Side-chain substitutions in a nanobody against a 4'-phosphopantetheinyl transferase domain-containing protein

The target, a protein from Bacteroidota, has the sequence: MPISQIQKFEDGSILGLWRISETIDDLIPLAILTHDELEQLYKFKSATRQLHWLAWRALIHRIAPSSPFSLIYDNNGKPFPNDYSFQLSVSHSGNWASCLINPTHPVGLDIEAIQERVLKVKERFLSSEELEYFLSLGNDPLIFTILWSTKEAVFKYIGRKGVDIRQQIKIEPFSPLVSHTFYVNIRDNLNHNRLMLNWENIDDKYLIVYTL

The starting nanobody, numbered sequentially along its chain, is: QVQLQESGGGLVQAGGSLRLSCAASGNVSSIAFVGWYRQAPGKERELVASILDDGRTNYADSVKGRFTISRDNAKNTVYLQMNSLKPEDTAVYYCAARLGTPFFGRLIPNPNKIYWGQGTQVTVSS

Predicted complex (target, then binder):
Amino acid sequence: MPISQIQKFEDGSILGLWRISETIDDLIPLAILTHDELEQLYKFKSATRQLHWLAWRALIHRIAPSSPFSLIYDNNGKPFPNDYSFQLSVSHSGNWASCLINPTHPVGLDIEAIQERVLKVKERFLSSEELEYFLSLGNDPLIFTILWSTKEAVFKYIGRKGVDIRQQIKIEPFSPLVSHTFYVNIRDNLNHNRLMLNWENIDDKYLIVYTL
Amino acid sequence: QVQLQESGGGLVQAGGSLRLSCAASGNVSSIAFVGWYRQAPGKERELVASILDDGRTNYADSVKGRFTISRDNAKNTVYLQMNSLKPEDTAVYYCAARLGTPFFGRLIPNPNKIYWGQGTQVTVSS
Repeated sequence: MPISQIQKFEDGSILGLWRISETIDDLIPLAILTHDELEQLYKFKSATRQLHWLAWRALIHRIAPSSPFSLIYDNNGKPFPNDYSFQLSVSHSGNWASCLINPTHPVGLDIEAIQERVLKVKERFLSSEELEYFLSLGNDPLIFTILWSTKEAVFKYIGRKGVDIRQQIKIEPFSPLVSHTFYVNIRDNLNHNRLMLNWENIDDKYLIVYTL
Repeated sequence: QVQLQESGGGLVQAGGSLRLSCAASGNVSSIAFVGWYRQAPGKERELVASILDDGRTNYADSVKGRFTISRDNAKNTVYLQMNSLKPEDTAVYYCAARLGTPFFGRLIPNPNKIYWGQGTQVTVSS
């Protein structure tokens, strides 16, 4: 099944999810590739990476504004419309591809598999204050996958290198077991932004976190 | 708040060169994106080259290797150097600018604020 869901928000944001079940050959015509993009596709060594890259390209073209655009990529492979006519964030994991667009303001999203491995690295991405609070809720892979995915989504939202995700991206206390909406504080020099996010289970193995 | 004035168009033989200029006035310090667009008769306007406030450039596949976009900050002017011109490059060329909003040390182009020049004709004869 190609597109699993499209969700529209009041601020003009559109979230798209795609459960990948297609072959590479099925996805190529949907991805609307330029010559350079077709060359890039064949440089990927992994069929899984080819599928992910094709799927979120197809998804972007399905949900983006109807105005003509083509995609360009930064040095990290992050996509942008060539005329910067909308804001974009993409993520993929397992059989899932996702994108979030907004016509006026930055966005960030992240899809992650819920795995116990996150518990082994939680000190690397959480401040001591965050770790103390969220451990009091339990050493639960779901909770810490939400927190990891939050750091990733907010990092993408900020969109520049050199951000200290432990100290500059601070997740406010909340209980993921009862709340899907929560807040993050971003510090950059003397600037303070309070950002609202949402998390959702996609299925029993994956979750998504995205900016609102 | 921004005015754009194109110049440098004209008639040129295939294989020749032209240099287009886009002079900006008004609130030029807030410009986050400048693009050169072209529109041939009966076709939609297409972006052929762009430059961001941090200097990054991008080109349409049809002009890569032949066109170069550059900026002179002292003159608030963006140039499009067009080499090895082909008859299919014949179009009205428009300069466009997006103003930007400061965001964590960068300038985010505002999708809703784009300013257009009046256009300059480029005709490439066989």

All structures and outcomes here are computed, not measured in experiments.

We begin with F33Y and R106T. The binder's F33, in CDR1, rests against target D83 and Y84, while its R106, in CDR3, hydrogen-bonds to the backbone of target I158 and touches G159. Here is the call for this pair: predicted binding is sharply down. No reliable pose emerges, so we cannot tell whether the added hydroxyl or the shortened side chain is responsible. The starting design remains our template.

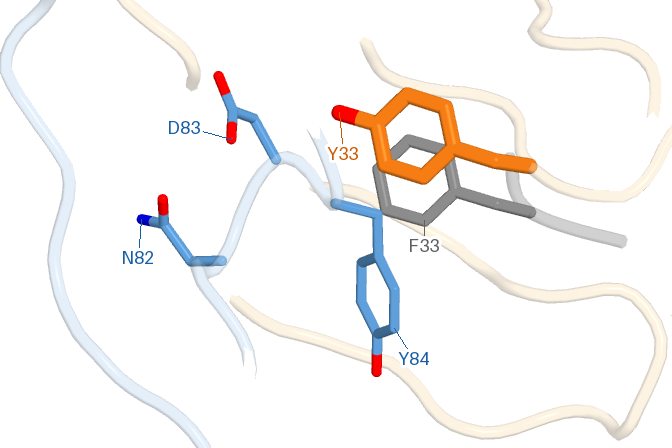
F33Y near target N82, D83 and Y84, with the old side chain gray, the new one orange and target residues blue. Dashes in these pictures mark polar contacts in a single prediction; the text goes by what most predictions agree on, which may be fewer bonds.

Next come S50A and F103W. In the binder, S50 of CDR2 grazes target N82, and F103 of CDR3 lies against target P106, Y157 and I158. If we introduce both, the prediction is tighter binding. A50 makes no lasting contact, but W103 lies against P106 and Y157 and hydrogen-bonds to the backbone of Y157 and I158. Binder F104 also gains target Y157, and binder P109 a backbone hydrogen bond to target Q87. Tryptophan plausibly helps by combining a broad ring with a hydrogen-bond donor, though its effect is not isolated. This becomes the template.

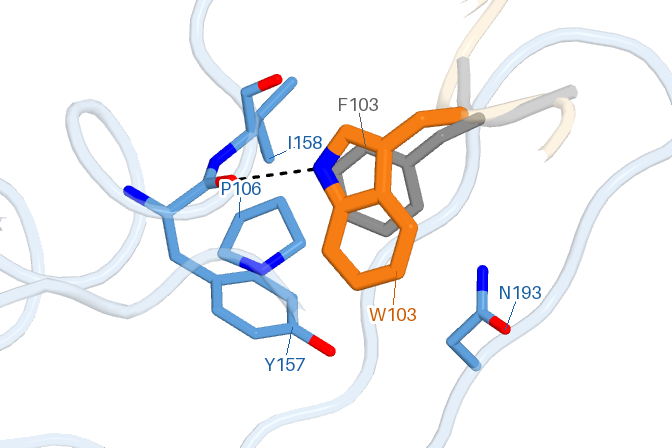
F103W near target P106, Y157, I158 and N193.

Now take F104L and R106K, both in CDR3. Binder F104 sits among target Y157, I158, I186, D188 and N193, with a backbone hydrogen bond to R160, while binder R106 now only brushes target G159. This form of the binder is predicted to grip the target far less tightly. It cannot be placed with confidence. Leucine may fill this partly hydrophobic site less well than a flat ring, although the lysine could also matter.

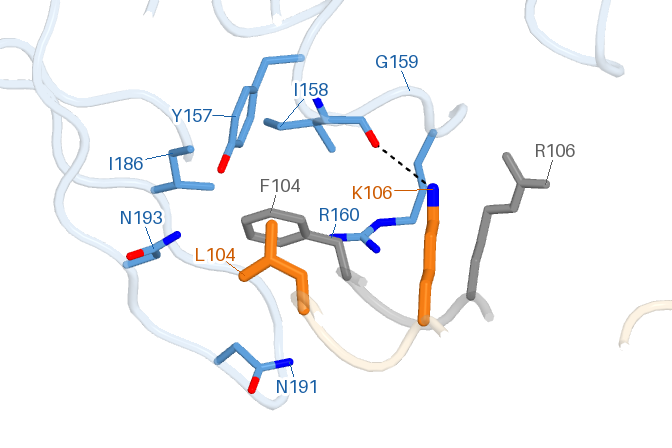
F104L and R106K near target Y157, I158, G159, R160 and I186.

I108Y and P109F change neighbors in CDR3. Binder I108 touches target P106, and binder P109 meets target Y84 and bonds through its backbone to Q87. Bearing these substitutions, the binder is expected to bind much less strongly. The pose is uncertain. Two new rings may crowd the interface, and losing proline may loosen the loop.

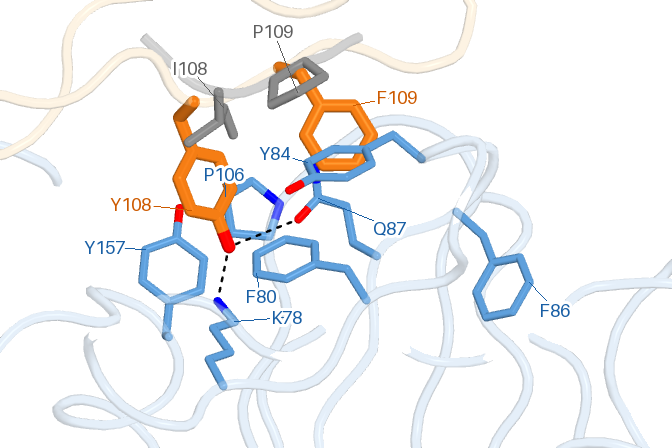
I108Y and P109F near target Y84, Q87, P106 and Y157.

F104H and N112F alter the binder's ring beside target I158 and I186, and a CDR3 asparagine that skims target P103 and T104. The call for this design is that predicted binding falls steeply. There is no dependable structure to inspect. Histidine is smaller and more polar than phenylalanine and may suit the isoleucines poorly, but the added bulk at 112 is another candidate.

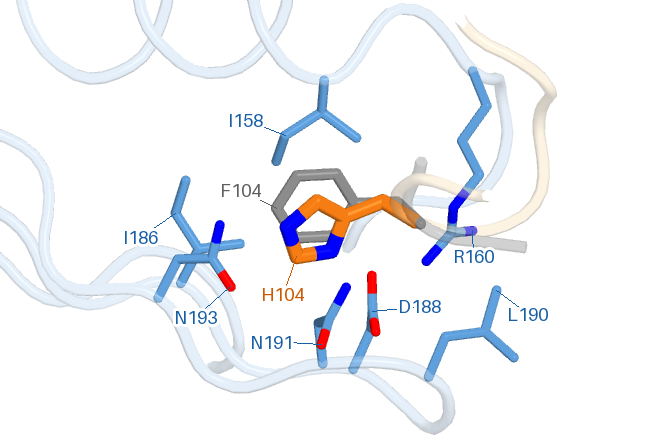
F104H near target I158, R160, I186 and D188.

The pair F33S and F104W shrinks the binder's contact with target D83 and Y84 and enlarges the ring beside target I158 and I186. If we introduce them, we expect much looser binding. The model finds no convincing arrangement. Serine gives up the aromatic surface at 33, and tryptophan may not fit the space at 104.

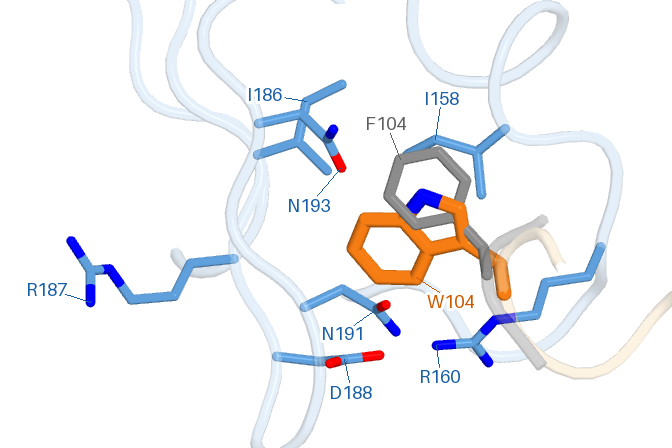
F104W near target I158, R160, I186 and D188.

F33I and R98H both concern the target's D83 loop. Binder F33 touches D83 and Y84, while binder R98, in CDR3, forms a salt bridge and a hydrogen bond with D83, the latter to its backbone, and touches S85. The F33I, R98H form is predicted to grip less tightly. Both new residues contact only Y84, and the pose shifts. Binder A50 picks up target Y84, and binder N58 picks up D74 and Y84. However, binder L47 loses target D83, L52 loses Y84, and K64 loses its salt bridge to D36. Histidine is short and mostly neutral, so it probably cannot hold D83 as arginine does.

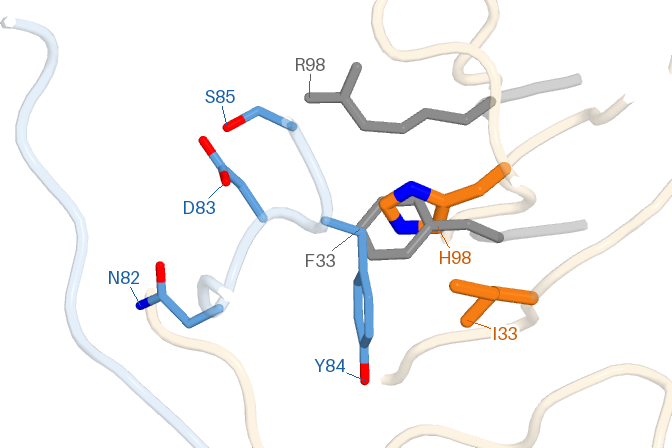
F33I and R98H near target N82, D83, Y84 and S85.

Consider D53S and R106Q. Binder D53, in CDR2, has no persistent target contact, and binder R106 just reaches target G159. Bearing this pair, the binder is predicted to bind more strongly. S53 stays clear of the target, while Q106 hydrogen-bonds to the backbone of target I158, although binder I108 loses target P106. A neutral amide may offer that bond without putting positive charge near target R160. Removing the charge at 53 could also contribute. We adopt this design as the template.

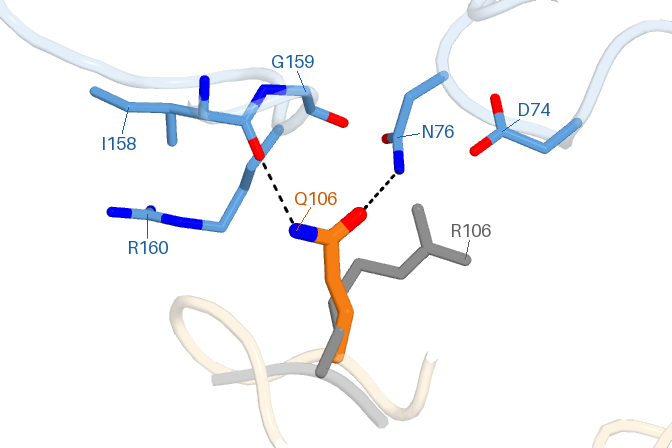
R106Q near target N76, I158, G159 and R160.

Q106L and P111I replace that glutamine, bonded to target I158, and a CDR3 proline nestled against target S85, F86, P103 and T104. Here the call is a large drop in predicted binding. No trustworthy pose results. Leucine's side chain cannot hydrogen-bond, and isoleucine lacks proline's compact ring, so either might unsettle the loop.

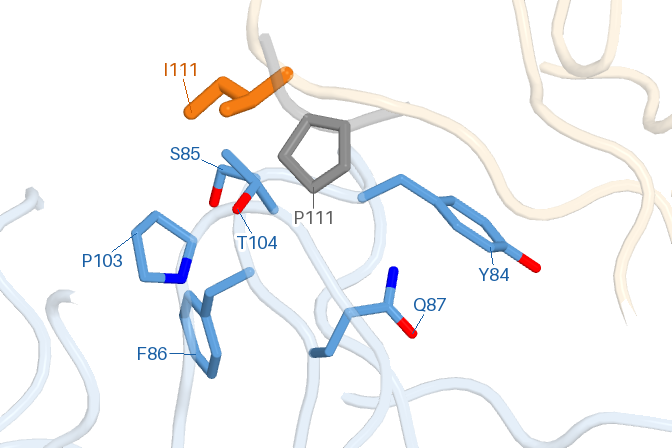
P111I near target S85, F86, P103 and T104.

W103R and F104G remove two adjacent binder rings, one against target P106 and Y157, the other against a patch including Y157, I158 and I186. If we introduce both, the model gives far looser binding. R103 keeps the hydrogen bonds to the backbone of Y157 and I158 but loses the packing, and G104 hardly reaches target R160. Binder Q106 also loses its bond to I158, and binder R56 leaves target D74. Hydrogen bonds apparently cannot make up for so much lost nonpolar surface.

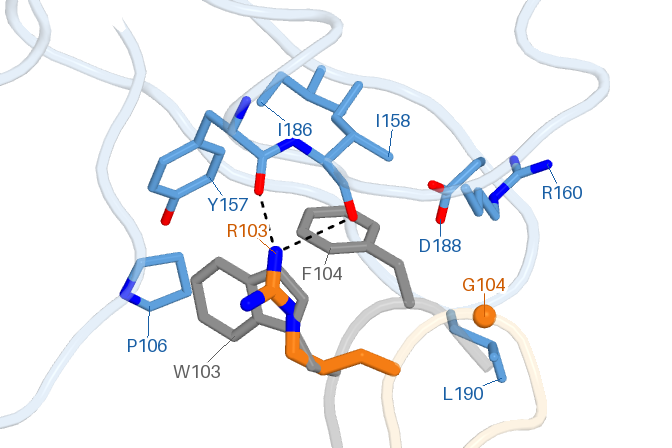
W103R and F104G near target P106, Y157, I158 and I186.

W103R now comes with P109V, replacing the binder's tryptophan at target P106, Y157 and I158 and its proline at target Y84. This form is computed to grip far less tightly. R103 touches P106 and hydrogen-bonds to Y157, but neither it nor binder Q106 bonds to I158. V109 keeps Y84 and makes a backbone hydrogen bond to target Q87, which binder P111 now touches too. Since position 109 retains its contact, the missing tryptophan is the likelier cause, though valine may change the loop's flexibility.

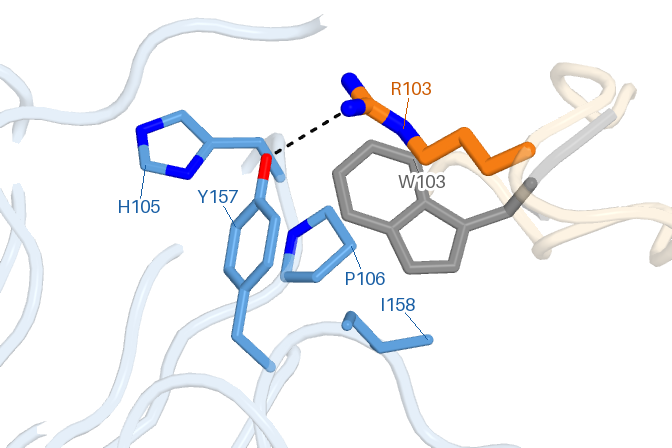
W103R near target H105, P106, Y157 and I158.

F33K and Q106L exchange the binder's ring at target D83 and Y84 and its amide at target I158. Bearing them, the binder is predicted to bind much less strongly. Its placement is unresolved. Lysine could in principle pair with D83, but every design lacking F33 has fared worse, which suggests the ring matters. Leucine again removes a polar group.

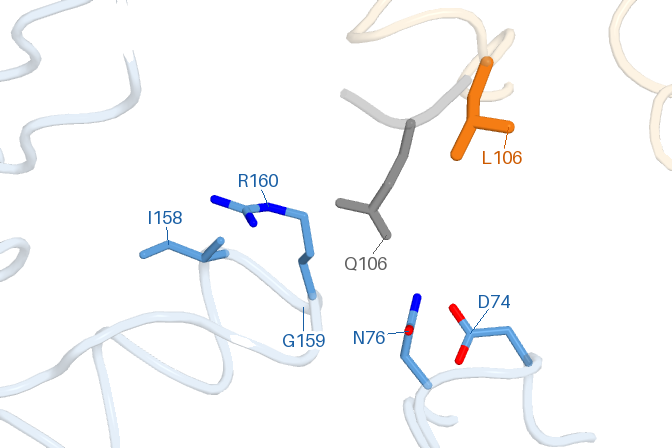
Q106L, laid onto the earlier design's pose, near target N76, I158, G159 and R160.

In L52M and F104V, we change a CDR2 leucine that leans on target Y84, and the binder's ring beside target I158 and I186. The call is that predicted binding is far down. No pose is well supported. Valine is hydrophobic but probably too short to span the site, and methionine is more flexible than the leucine it replaces.

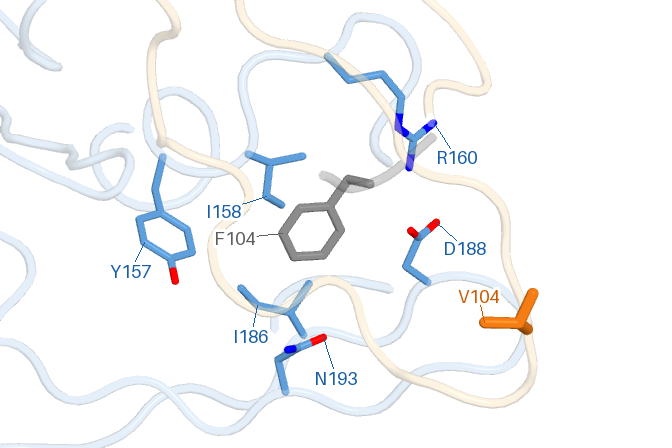
F104V, laid onto the earlier design's pose, near target Y157, I158, I186 and D188.

L52F and W103Y act on the binder's leucine at target Y84 and its tryptophan at target P106, Y157 and I158. If we introduce these, we see much looser predicted binding. The complex is too uncertain to give contacts. Phenylalanine has been tolerated at 103, so a smaller ring alone is a weak explanation. Tyrosine's hydroxyl or crowding at 52 may be responsible.

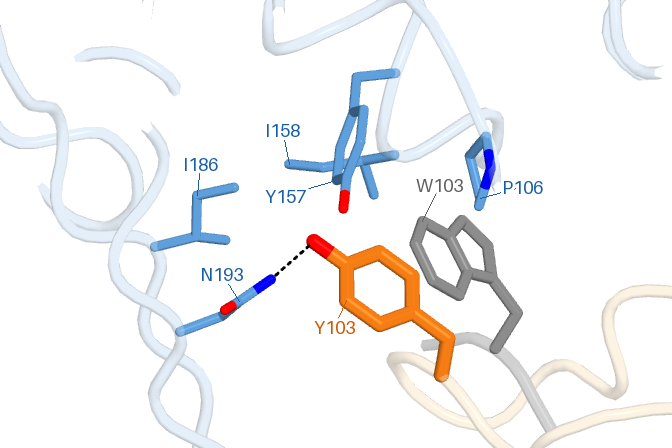
W103Y near target P106, Y157 and I158.

L107F and N112A both lie in CDR3, where binder L107 makes no regular target contact and binder N112 touches target T104. This form is predicted to grip the target more tightly. F107 remains out of contact and A112 keeps T104. The binder's framework E44 gains target P68 and its P111 gains Q87, while its F104 loses N193. These contacts do not clearly explain the gain, which may reflect how the loop sits. This is the new template.

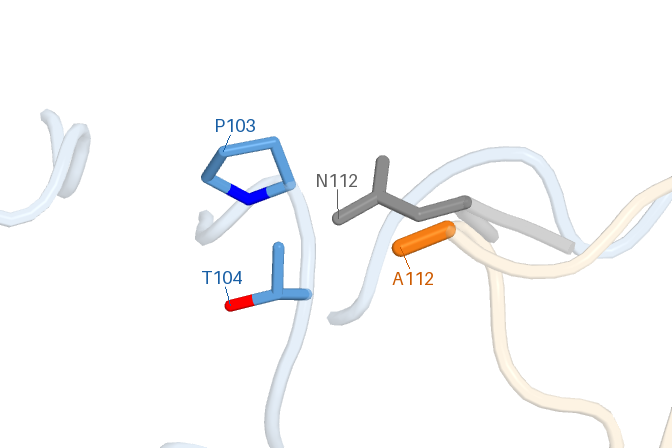
N112A near target P103 and T104.

L52E and P109F replace two binder residues that both rest on target Y84. Bearing this pair, the binder is expected to bind far less strongly. No credible pose is found. A charged group and a bulky ring probably flank the tyrosine less well than compact nonpolar side chains.

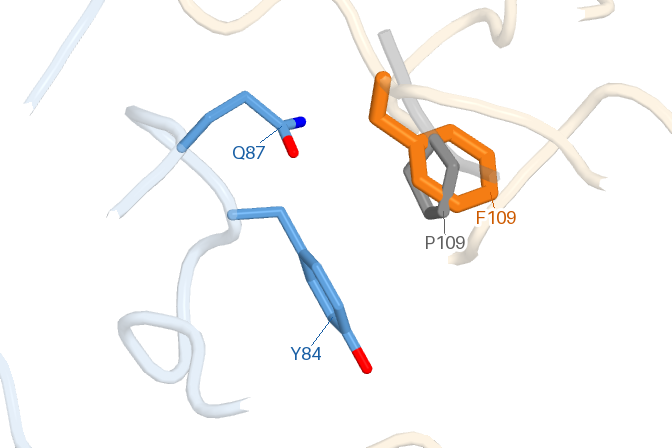
P109F near target Y84 and Q87.

The best design therefore carries S50A, D53S, F103W, R106Q, L107F and N112A. It has a confidently modelled interface and is predicted to bind far better than the start.

Its sequence is: QVQLQESGGGLVQAGGSLRLSCAASGNVSSIAFVGWYRQAPGKERELVAAILSDGRTNYADSVKGRFTISRDNAKNTVYLQMNSLKPEDTAVYYCAARLGTPWFGQFIPNPAKIYWGQGTQVTVSS

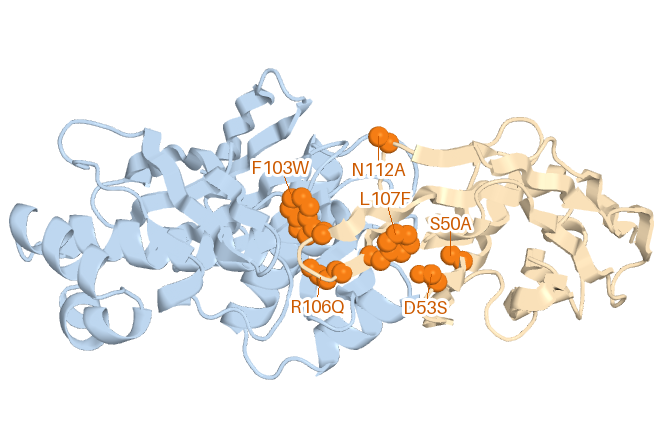
The final complex, with the target pale blue, the binder pale orange and side chains that differ from the start as orange spheres.

What does this target want? Substitutions always came in pairs, so preferences at single positions are inferences. Around target P106, Y157, I158 and I186, the predictions favor binder W103, which both packs and hydrogen-bonds, and F104, for which no smaller, larger or more polar replacement fared well. They favor a neutral amide at binder 106, which in the best design bonds to target N76 and I158.

Along target D83 to Q87, the predictions favor an aromatic F33, a nonpolar L52, a long, positive R98 and compact prolines at 109 and 111. A small residue suits binder 112 beside target T104, and framework K64 adds a salt bridge to target D36. The changes to avoid are stripping the rings from 33, 103 or 104, adding bulk or charge at 52 and 109, and giving up the polar contacts at 98 and 106.